The target is a dioxygenase from Alphaproteobacteria.

Target sequence: MAIIKRMDHFTIVTDRPDDTEAFYARLGLTAGPRPAFPAPGLWLYCGDQAVLHIVEVATMPEPRRGAIDHLAFASAGLAGVLASLEADGLDYRLSRVPEPFGNWQIFIKDPNGVDVELNFPADEPAPPGWPPPGASGASGASGV

Starting nanobody binder, numbered sequentially along the chain: EVQLVESGGGLVQAGGSLRLSCVASGISLINSILAWYRQPPGNERDWVATIHNDSTYYADSVKGRFTVSRDNAKNTLYLQMNSLEPEDTATYYCWDNGNFIWGQGTLVTVSS

Predicted starting complex, target first:
């Protein structure tokens, strides 16, 4: 009997809930039903699952980094996401995990300093110019 | 500074052997997915081999001839290349997926 079945959600805190909602809406997470807790917040949904819980705080905790290094979301539509990030001038890093894995990873930061990975299936088409030209041990990222 | 440096390339006759090294400085290779790629002259960079923990993986064109390994104490990734063929001629690069860094490359030329 497996006690843990799957990842259910993460909770993050924010002192900028509107910016946080807008950031994740760009990535396809939408606000939805949330119990009437005393603390203000949002539940952000992927389909019918509230995968990211947001708690609004007056003061962000220090330090903002701990043992959790990043959050990762299964993602689709690599070309569209890259176009959106470029259009908005967001810093990101793109890489491809070596075979046999082959999946694509985009790393970005949310407005709270949370590191976010978007993980795309290996069969997504390579973007134009992949791998990028570059000699000096540069990552495979196309952006800054 | 943070870098990967390949070495061990050179000119070798078909059927010969070379061992490539990729030494990491400023970062640790432990627990990373590490890979070797190669770029033949005038062509795109192709995957050669991957190592993650104790698991190794190889492109079909090199299976049985190449062996990827690492030495955590020396912070070094290796590629042993045996039974080399002219088609193996390329610049070989190491890639550390955990730290998102490429080496500068080492040229391998296999003559008939």
């Amino acid at each position: 009997m497996a006690i843990i079945k799957r990842m259910d959600h993460f909770t993050i805190v924010t002192d900028r809930p509107d910016d946080t909602e807008a950031f994740y809406a760009r990535l396809g997470l939408t606000a939805g039903p949330r119990p009437a807790f005393p603390a203000p917040g949002l539940w952000l949904y992927c389909g019918d699952q509230a995968v990211l819980h947001i708690v609004e705080v007056a003061t962000m905790p220090e330090p903002r980094r701990g043992a959790i290094d990043h959050l990762a979301f299964a993602s689709a539509g690599l070309a569209g996401v890259l176009a959106s990030l470029e259009a908005d001038g967001l810093d990101y890093r793109l890489s491809r995990v070596p075979e046999p894995f082959g999946n694509w990873q985009i790393f970005i930061k949310d407005p709270n300093g949370v590191d976010v990975e978007l993980n795309f299936p290996a069969d997504e088409p390579a973007p134009p110019g992949w791998p990028p030209p570059g000699a000096s041990g540069a990552s495979g990222a196309s952006g800054v | 500074e943070v870098q990967l440096v390949e070495s061990g390339g050179g000119l070798v006759q078909a059927g010969g052997s070379l061992r490539l090294s990729c030494v990491a400085s400023g970062i640790s290779l432990i627990n990373s997915i590490l890979a070797w790629y190669r770029q033949p002259p005038g062509n795109e960079r192709d995957w050669v081999a991957t190592i993650h923990n104790d698991s190794t993986y190889y492109a079909d064109s090199v299976k049985g001839r190449f062996t990827v390994s690492r030495d955590n104490a020396k912070n070094t990734l290796y590629l042993q290349m045996n039974s080399l063929e002219p088609e193996d001629t390329a610049t070989y690069y190491c890639w550390d997926n955990g730290n998102f860094i490429w080496g500068q490359g080492t040229l391998v030329t296999v003559s008939s």

The structures and binding outcomes described here all come from computer prediction, not from measurement.

What happens when the binder's Phe100, in CDR3, is changed to Val?

The mutant is a better predicted binder and becomes the parent sequence. Phe100 lies against the target's Arg93, Ser95 and Phe107. Val keeps these contacts and, as the binder repositions, adds a backbone-to-backbone hydrogen bond with the target's Ala138. A compact hydrophobic side chain may let the loop settle more comfortably against these strands.

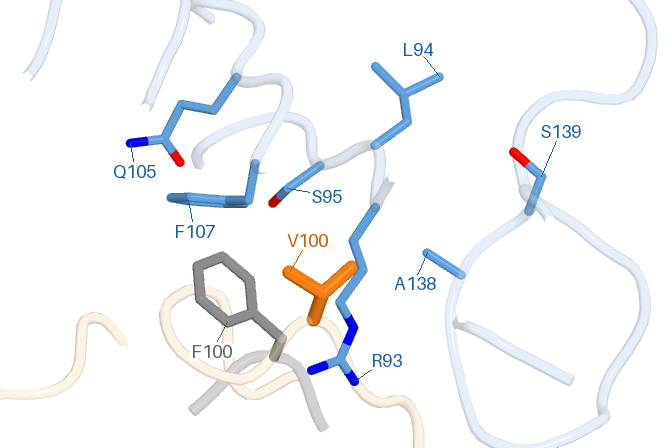
Phe100 to Val near the target's Arg93, Ser95, Phe107 and Ala138, with the old side chain gray, the new one orange and target residues blue. Each close-up shows one of several predicted models, with close polar atoms joined by dashes; some don't hold up in repeat predictions, and the text doesn't count them.

How does the binder fare with Tyr57 to Phe in CDR2, plus Asn99 to Lys and Val100 to His in CDR3?

Predicted affinity is far lower, and the mutant cannot be placed reliably on the target. In the parent sequence, Tyr57 rests on the target's Pro100 and Phe101, and Asn99 has a backbone hydrogen bond to the target's Arg93. Lys could bring an unwelcome positive charge near that arginine, and His is bulkier and more polar than Val, but the edits cannot be judged separately.

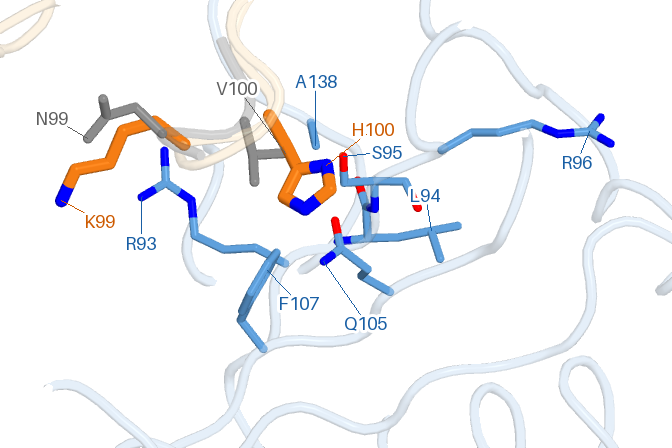
Val100 to His and Asn99 to Lys, overlaid on the parent's pose near the target's Arg93, Ser95 and Phe107.

What about Trp95 to Asp, Asn97 to Ile and Val100 to Asp, all in CDR3?

The calculation strongly disfavors this mutant and finds no dependable binding arrangement. Trp95 normally covers the target's Ser95 and Pro98, while Asn97 hydrogen-bonds to the target's Ser95 and Gln105. Ile has no polar group for those bonds, and the aspartates put charges where hydrophobic side chains sat. Any of these could contribute.

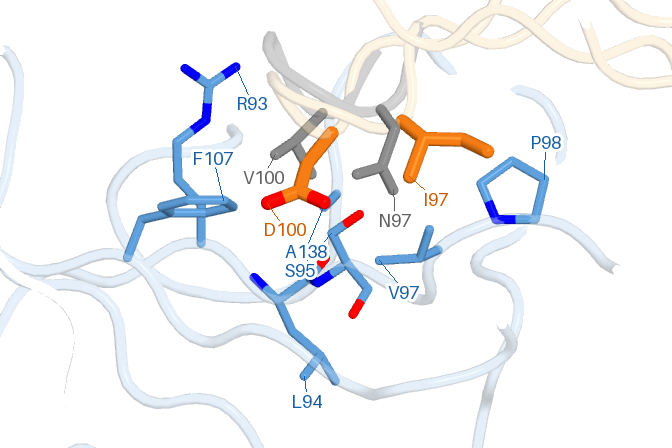
Val100 to Asp and Asn97 to Ile, overlaid on the parent's pose near the target's Ser95, Val97, Pro98 and Phe107.

What is the effect of Thr50 to Phe in the binder's CDR2?

The predicted effect is strongly negative, leaving the binder's position uncertain. Thr50 touches the target's Pro98 and hydrogen-bonds to the backbone of its Glu99. Phe lacks the hydroxyl for that bond, and its ring probably needs more room than this target loop allows.

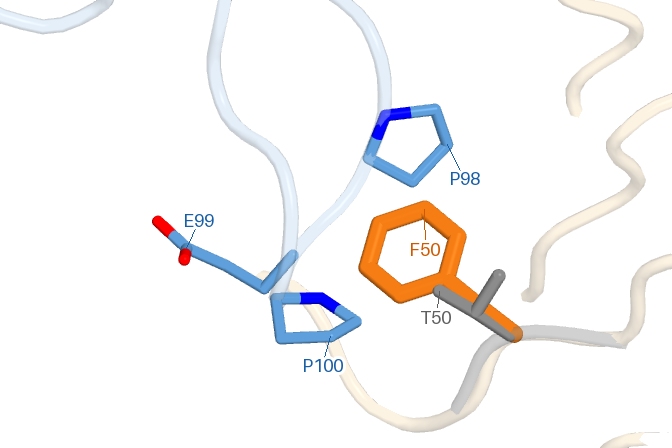
Thr50 to Phe, overlaid on the parent's pose beside the target's Pro98, Glu99 and Pro100.

How does Gly98 to Arg, in the binder's CDR3, turn out?

It is predicted to boost binding, and this mutant becomes the parent sequence. Gly98 has no lasting contact with the target. With a shift in pose, Arg forms a salt bridge to the target's Asp69 and lies along its Phe107. Arginine suits such a site because it pairs a long, partly hydrocarbon side chain with a charged tip. These gains apparently outweigh its closeness to the target's positively charged Arg93.

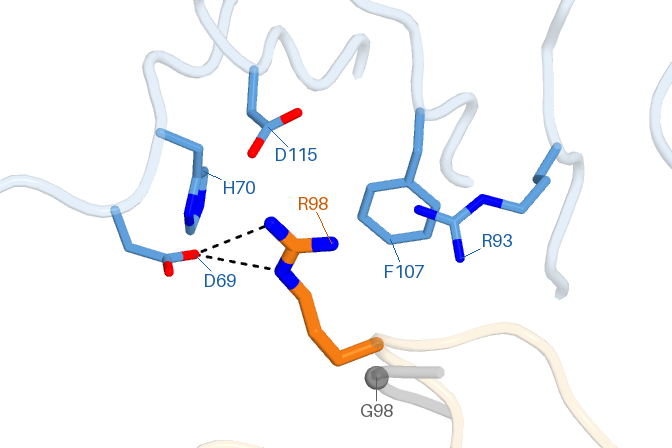
Gly98 to Arg among the target's Asp69, Arg93, Phe107 and Asp115.

What follows from combining Arg98 to Asp, Asn99 to His and Val100 to Leu in CDR3?

The result is a poorer predicted binder. The pose moves, and Asp98 loses both the salt bridge to the target's Asp69 and the contact with its Phe107. His99 only grazes the target's Arg93, whose backbone hydrogen bond now comes from Leu100. Leu still meets the target's Phe107 but no longer its Ser95. The charge reversal is a plausible cause, though this mutant does not isolate it.

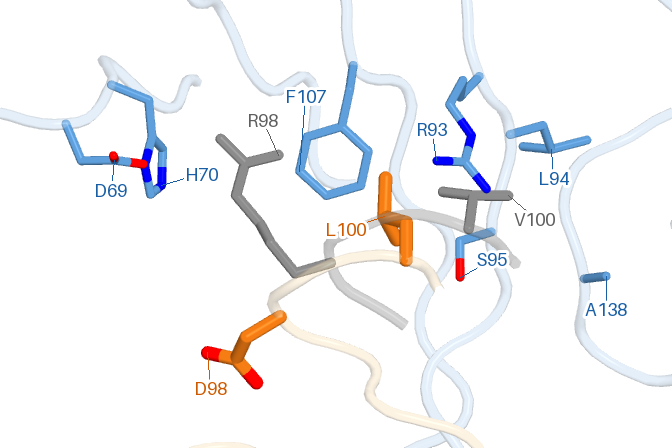
Val100 to Leu and Arg98 to Asp near the target's Asp69, Arg93, Ser95 and Phe107.

What does His52 to Ser do in the binder's CDR2?

It is predicted to diminish binding sharply. His52 just brushes the target's Phe101, and Ser makes no consistent contact here. Farther away, the binder's Arg98 leaves the target's Phe107 and is no longer near its Arg93. So slight a local loss does not explain so large a drop, although the changes at Arg98 suggest a wider disturbance.

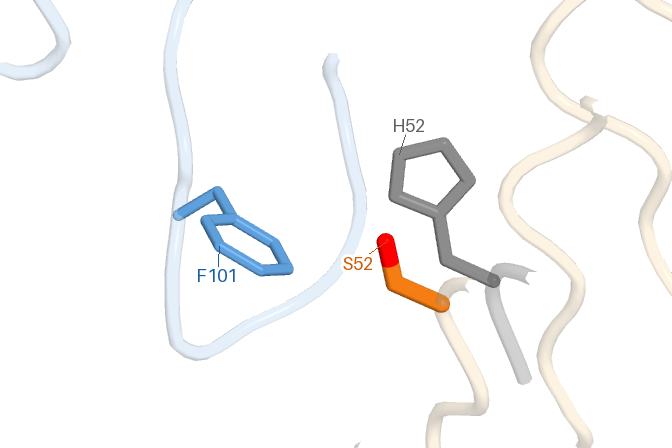
His52 to Ser beside the target's Phe101.

How is the binder affected by Asn97 to Trp in CDR3?

Its predicted affinity is much lower, and no trustworthy model of the complex emerges. Asn97 fits against the target's Val97 and Pro98 while hydrogen-bonding to its Ser95 and Gln105. A large indole is unlikely to reproduce the bonds of a small amide and may crowd the site. The mutant carrying Ile97 also gave up that amide.

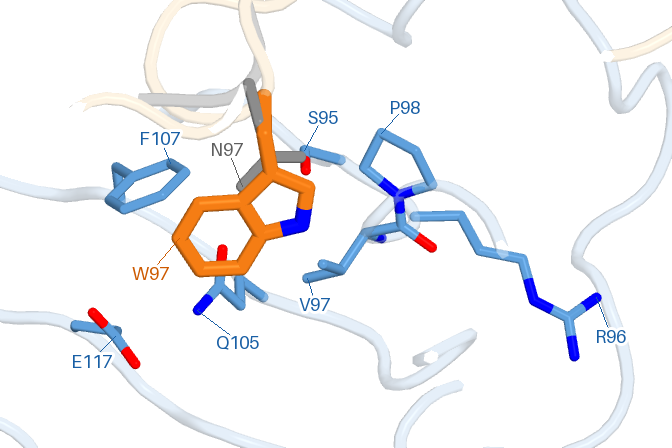
Asn97 to Trp, overlaid on the parent's pose near the target's Ser95, Val97, Pro98 and Gln105.

What comes of Asn99 to His alone in the binder's CDR3?

The predicted effect is essentially neutral, so the parent sequence stays. Both residues make the same backbone hydrogen bond to the target's Arg93, which may be why the swap matters little. The binder's Arg98 is no longer close to that arginine, but this brings no evident benefit.

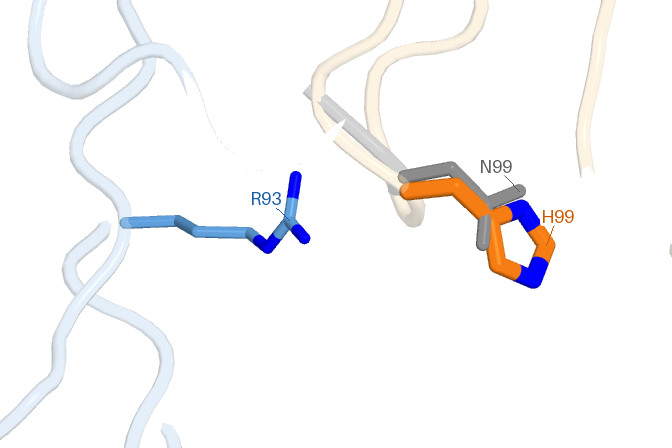
Asn99 to His beside the target's Arg93.

What if Asn31 to Gly in CDR1, His52 to Ser in CDR2 and Asn99 to His in CDR3 are made together?

The calculation favors this mutant, and all three edits pass into the parent sequence. Neither Asn31 nor Gly31 holds a contact with the target, and His99 keeps the backbone bond to the target's Arg93. Ser52 now sits against the target's Phe101, and the binder's Trp95 picks up contact with the target's Ser95. The binder's Arg98 is near the target's Arg65 instead of its Arg93.

In the previous parent, Ser52 alone was strongly disfavored and His99 alone was neutral, so the effect of an edit can depend on its companions. Gly31 might help the loops adjust, but it is never tested alone and cannot be given the credit.

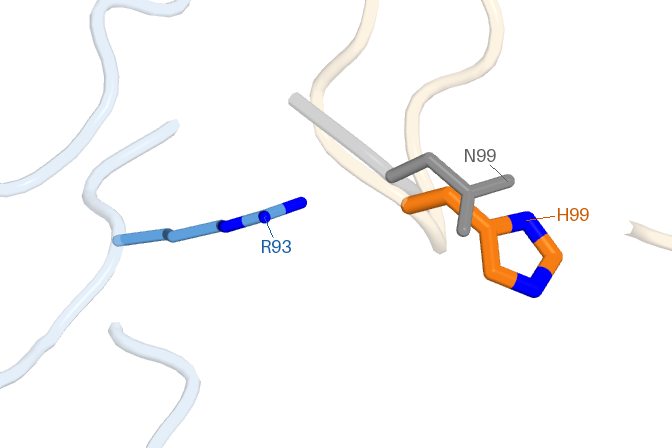
Asn99 to His in the combined mutant, beside the target's Arg93.

How does the calculation respond to Val100 to Lys in the binder's CDR3?

It disfavors the edit heavily and cannot settle on a bound position. Val100 nestles against the target's Arg93, Ser95 and Phe107. Lys would bring a long, positive side chain next to that arginine, so repulsion and the cost of burying a charge are likely explanations.

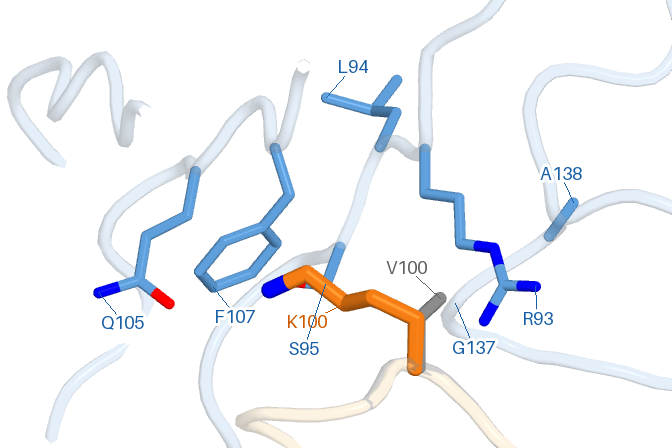
Val100 to Lys, overlaid on the parent's pose near the target's Arg93, Ser95 and Phe107.

And with Val100 to Arg at the same position?

This is a far poorer predicted binder, also without a reliable placement. Arg is favored next door at binder position 98, where it reaches acidic partners, but Val100 has no such partner among its contacts. Every mutant with a polar or charged residue at 100 fares badly, which suggests that this spot prefers a nonpolar side chain.

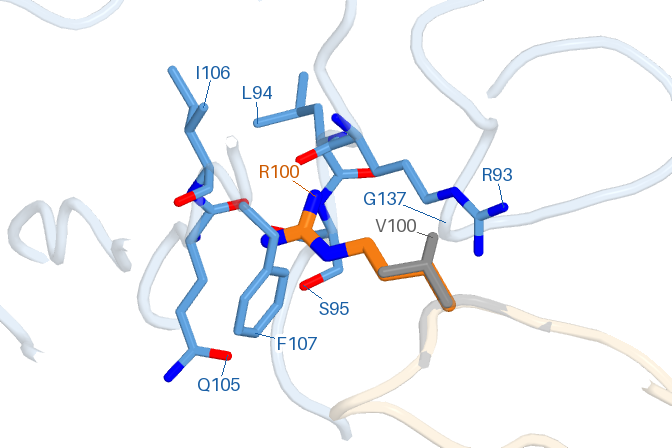
Val100 to Arg, overlaid on the parent's pose near the target's Arg93, Ser95 and Phe107.

What results from Thr50 to Met and Ser52 to Tyr in CDR2, with Arg98 to Ser in CDR3?

Predicted affinity is far lower, and the geometry of the complex is left in doubt. Met cannot make Thr50's hydroxyl bond to the backbone of the target's Glu99, and Tyr adds bulk beside the target's Phe101. Ser cannot replace Arg98's salt bridges, which in this parent reach the target's Asp69 and Asp115. The share of each edit is unknown.

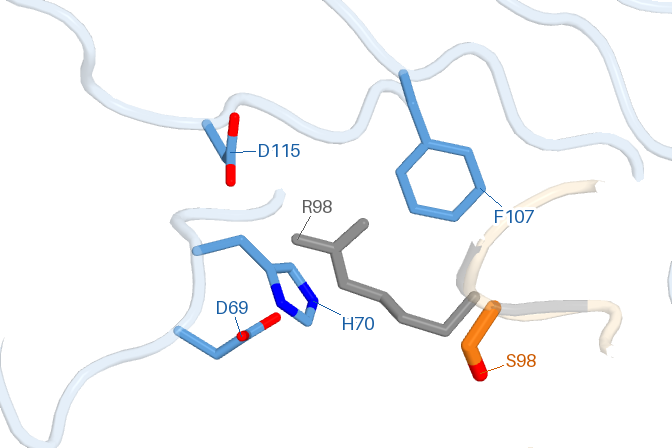
Arg98 to Ser, overlaid on the parent's pose near the target's Asp69, Phe107 and Asp115.

What happens with Arg98 to Asp by itself in the binder's CDR3?

The predicted effect is large and negative. The salt bridges to the target's Asp69 and Asp115 disappear, as does the contact with its Phe107, and Asp finds no stable partner. The binder shifts, its Ile33 losing the target's Phe101 and its framework Trp102 losing the target's Ala135. This single edit supports the inference that the acidic patch calls for a positive charge.

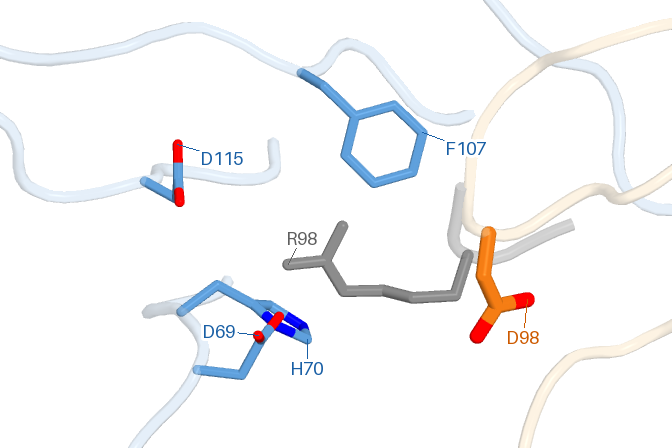
Arg98 to Asp near the target's Asp69, Phe107 and Asp115.

What does the binder make of Ala35 to Val in CDR1?

The edit is predicted to diminish binding greatly, with no convincing bound arrangement. Ala35's methyl group lies against the target's Pro98, which the binder's Ile33, Thr50, Trp95 and Asn97 also surround. Val is hydrophobic too, so its extra branching in a tight space is the probable trouble.

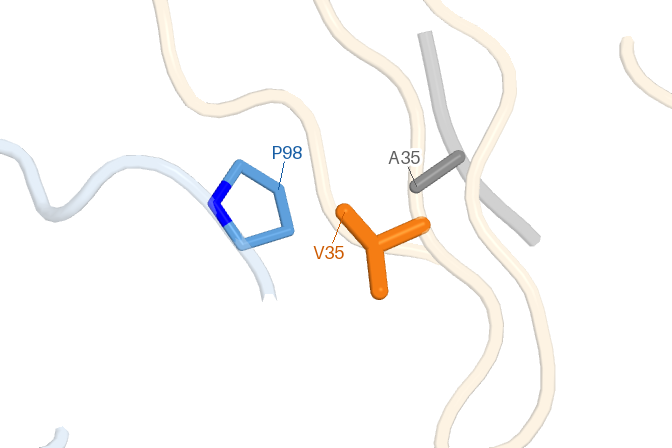
Ala35 to Val beside the target's Pro98.

Which design is best overall?

It is the parent sequence carrying Asn31 to Gly, His52 to Ser, Gly98 to Arg, Asn99 to His and Phe100 to Val. It is a far better predicted binder than the starting nanobody, and its interface is modelled with confidence.

Its sequence is: EVQLVESGGGLVQAGGSLRLSCVASGISLIGSILAWYRQPPGNERDWVATISNDSTYYADSVKGRFTVSRDNAKNTLYLQMNSLEPEDTATYYCWDNRHVIWGQGTLVTVSS

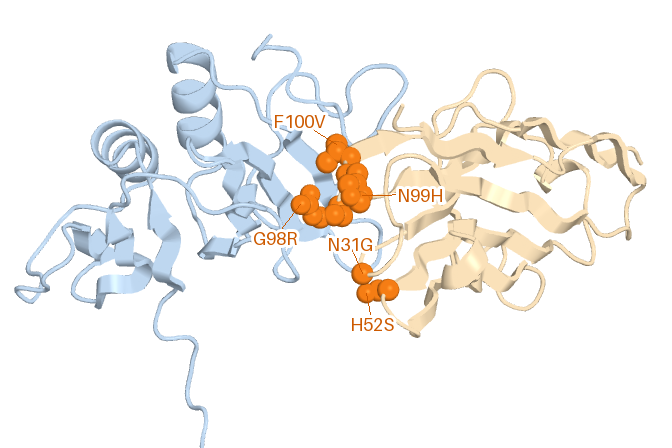
The whole final complex, with the target pale blue, the binder pale orange and side chains that differ from the start as orange spheres.

What does this target want from a binder?

The predictions favor a close fit around the target's loop from Pro98 to Phe101. That means a small Ala at binder position 35 and a Thr at 50 to bond to the target's Glu99 backbone, with Ile33, Trp47, Tyr57 and Trp95 supplying hydrophobic contact. Ser52 is favored only alongside Gly31 and His99.

Along the target's strands, the predictions favor Asn at binder position 97 for hydrogen bonds to Ser95 and Gln105, and a compact, nonpolar Val at 100 against Arg93, Ser95 and Phe107. Position 99 binds through its backbone and accepts Asn or His. At 98 they favor Arg, which pairs with the target's Asp69 and Asp115. The framework's Arg45 and Trp102 also meet the target's Gly134 to Ser136, though neither is varied here.

The predictions argue against added bulk at binder positions 35, 50 and 97, losing the hydrogen-bonding groups at 50 and 97, an acidic residue at 98 and a charged one at 100.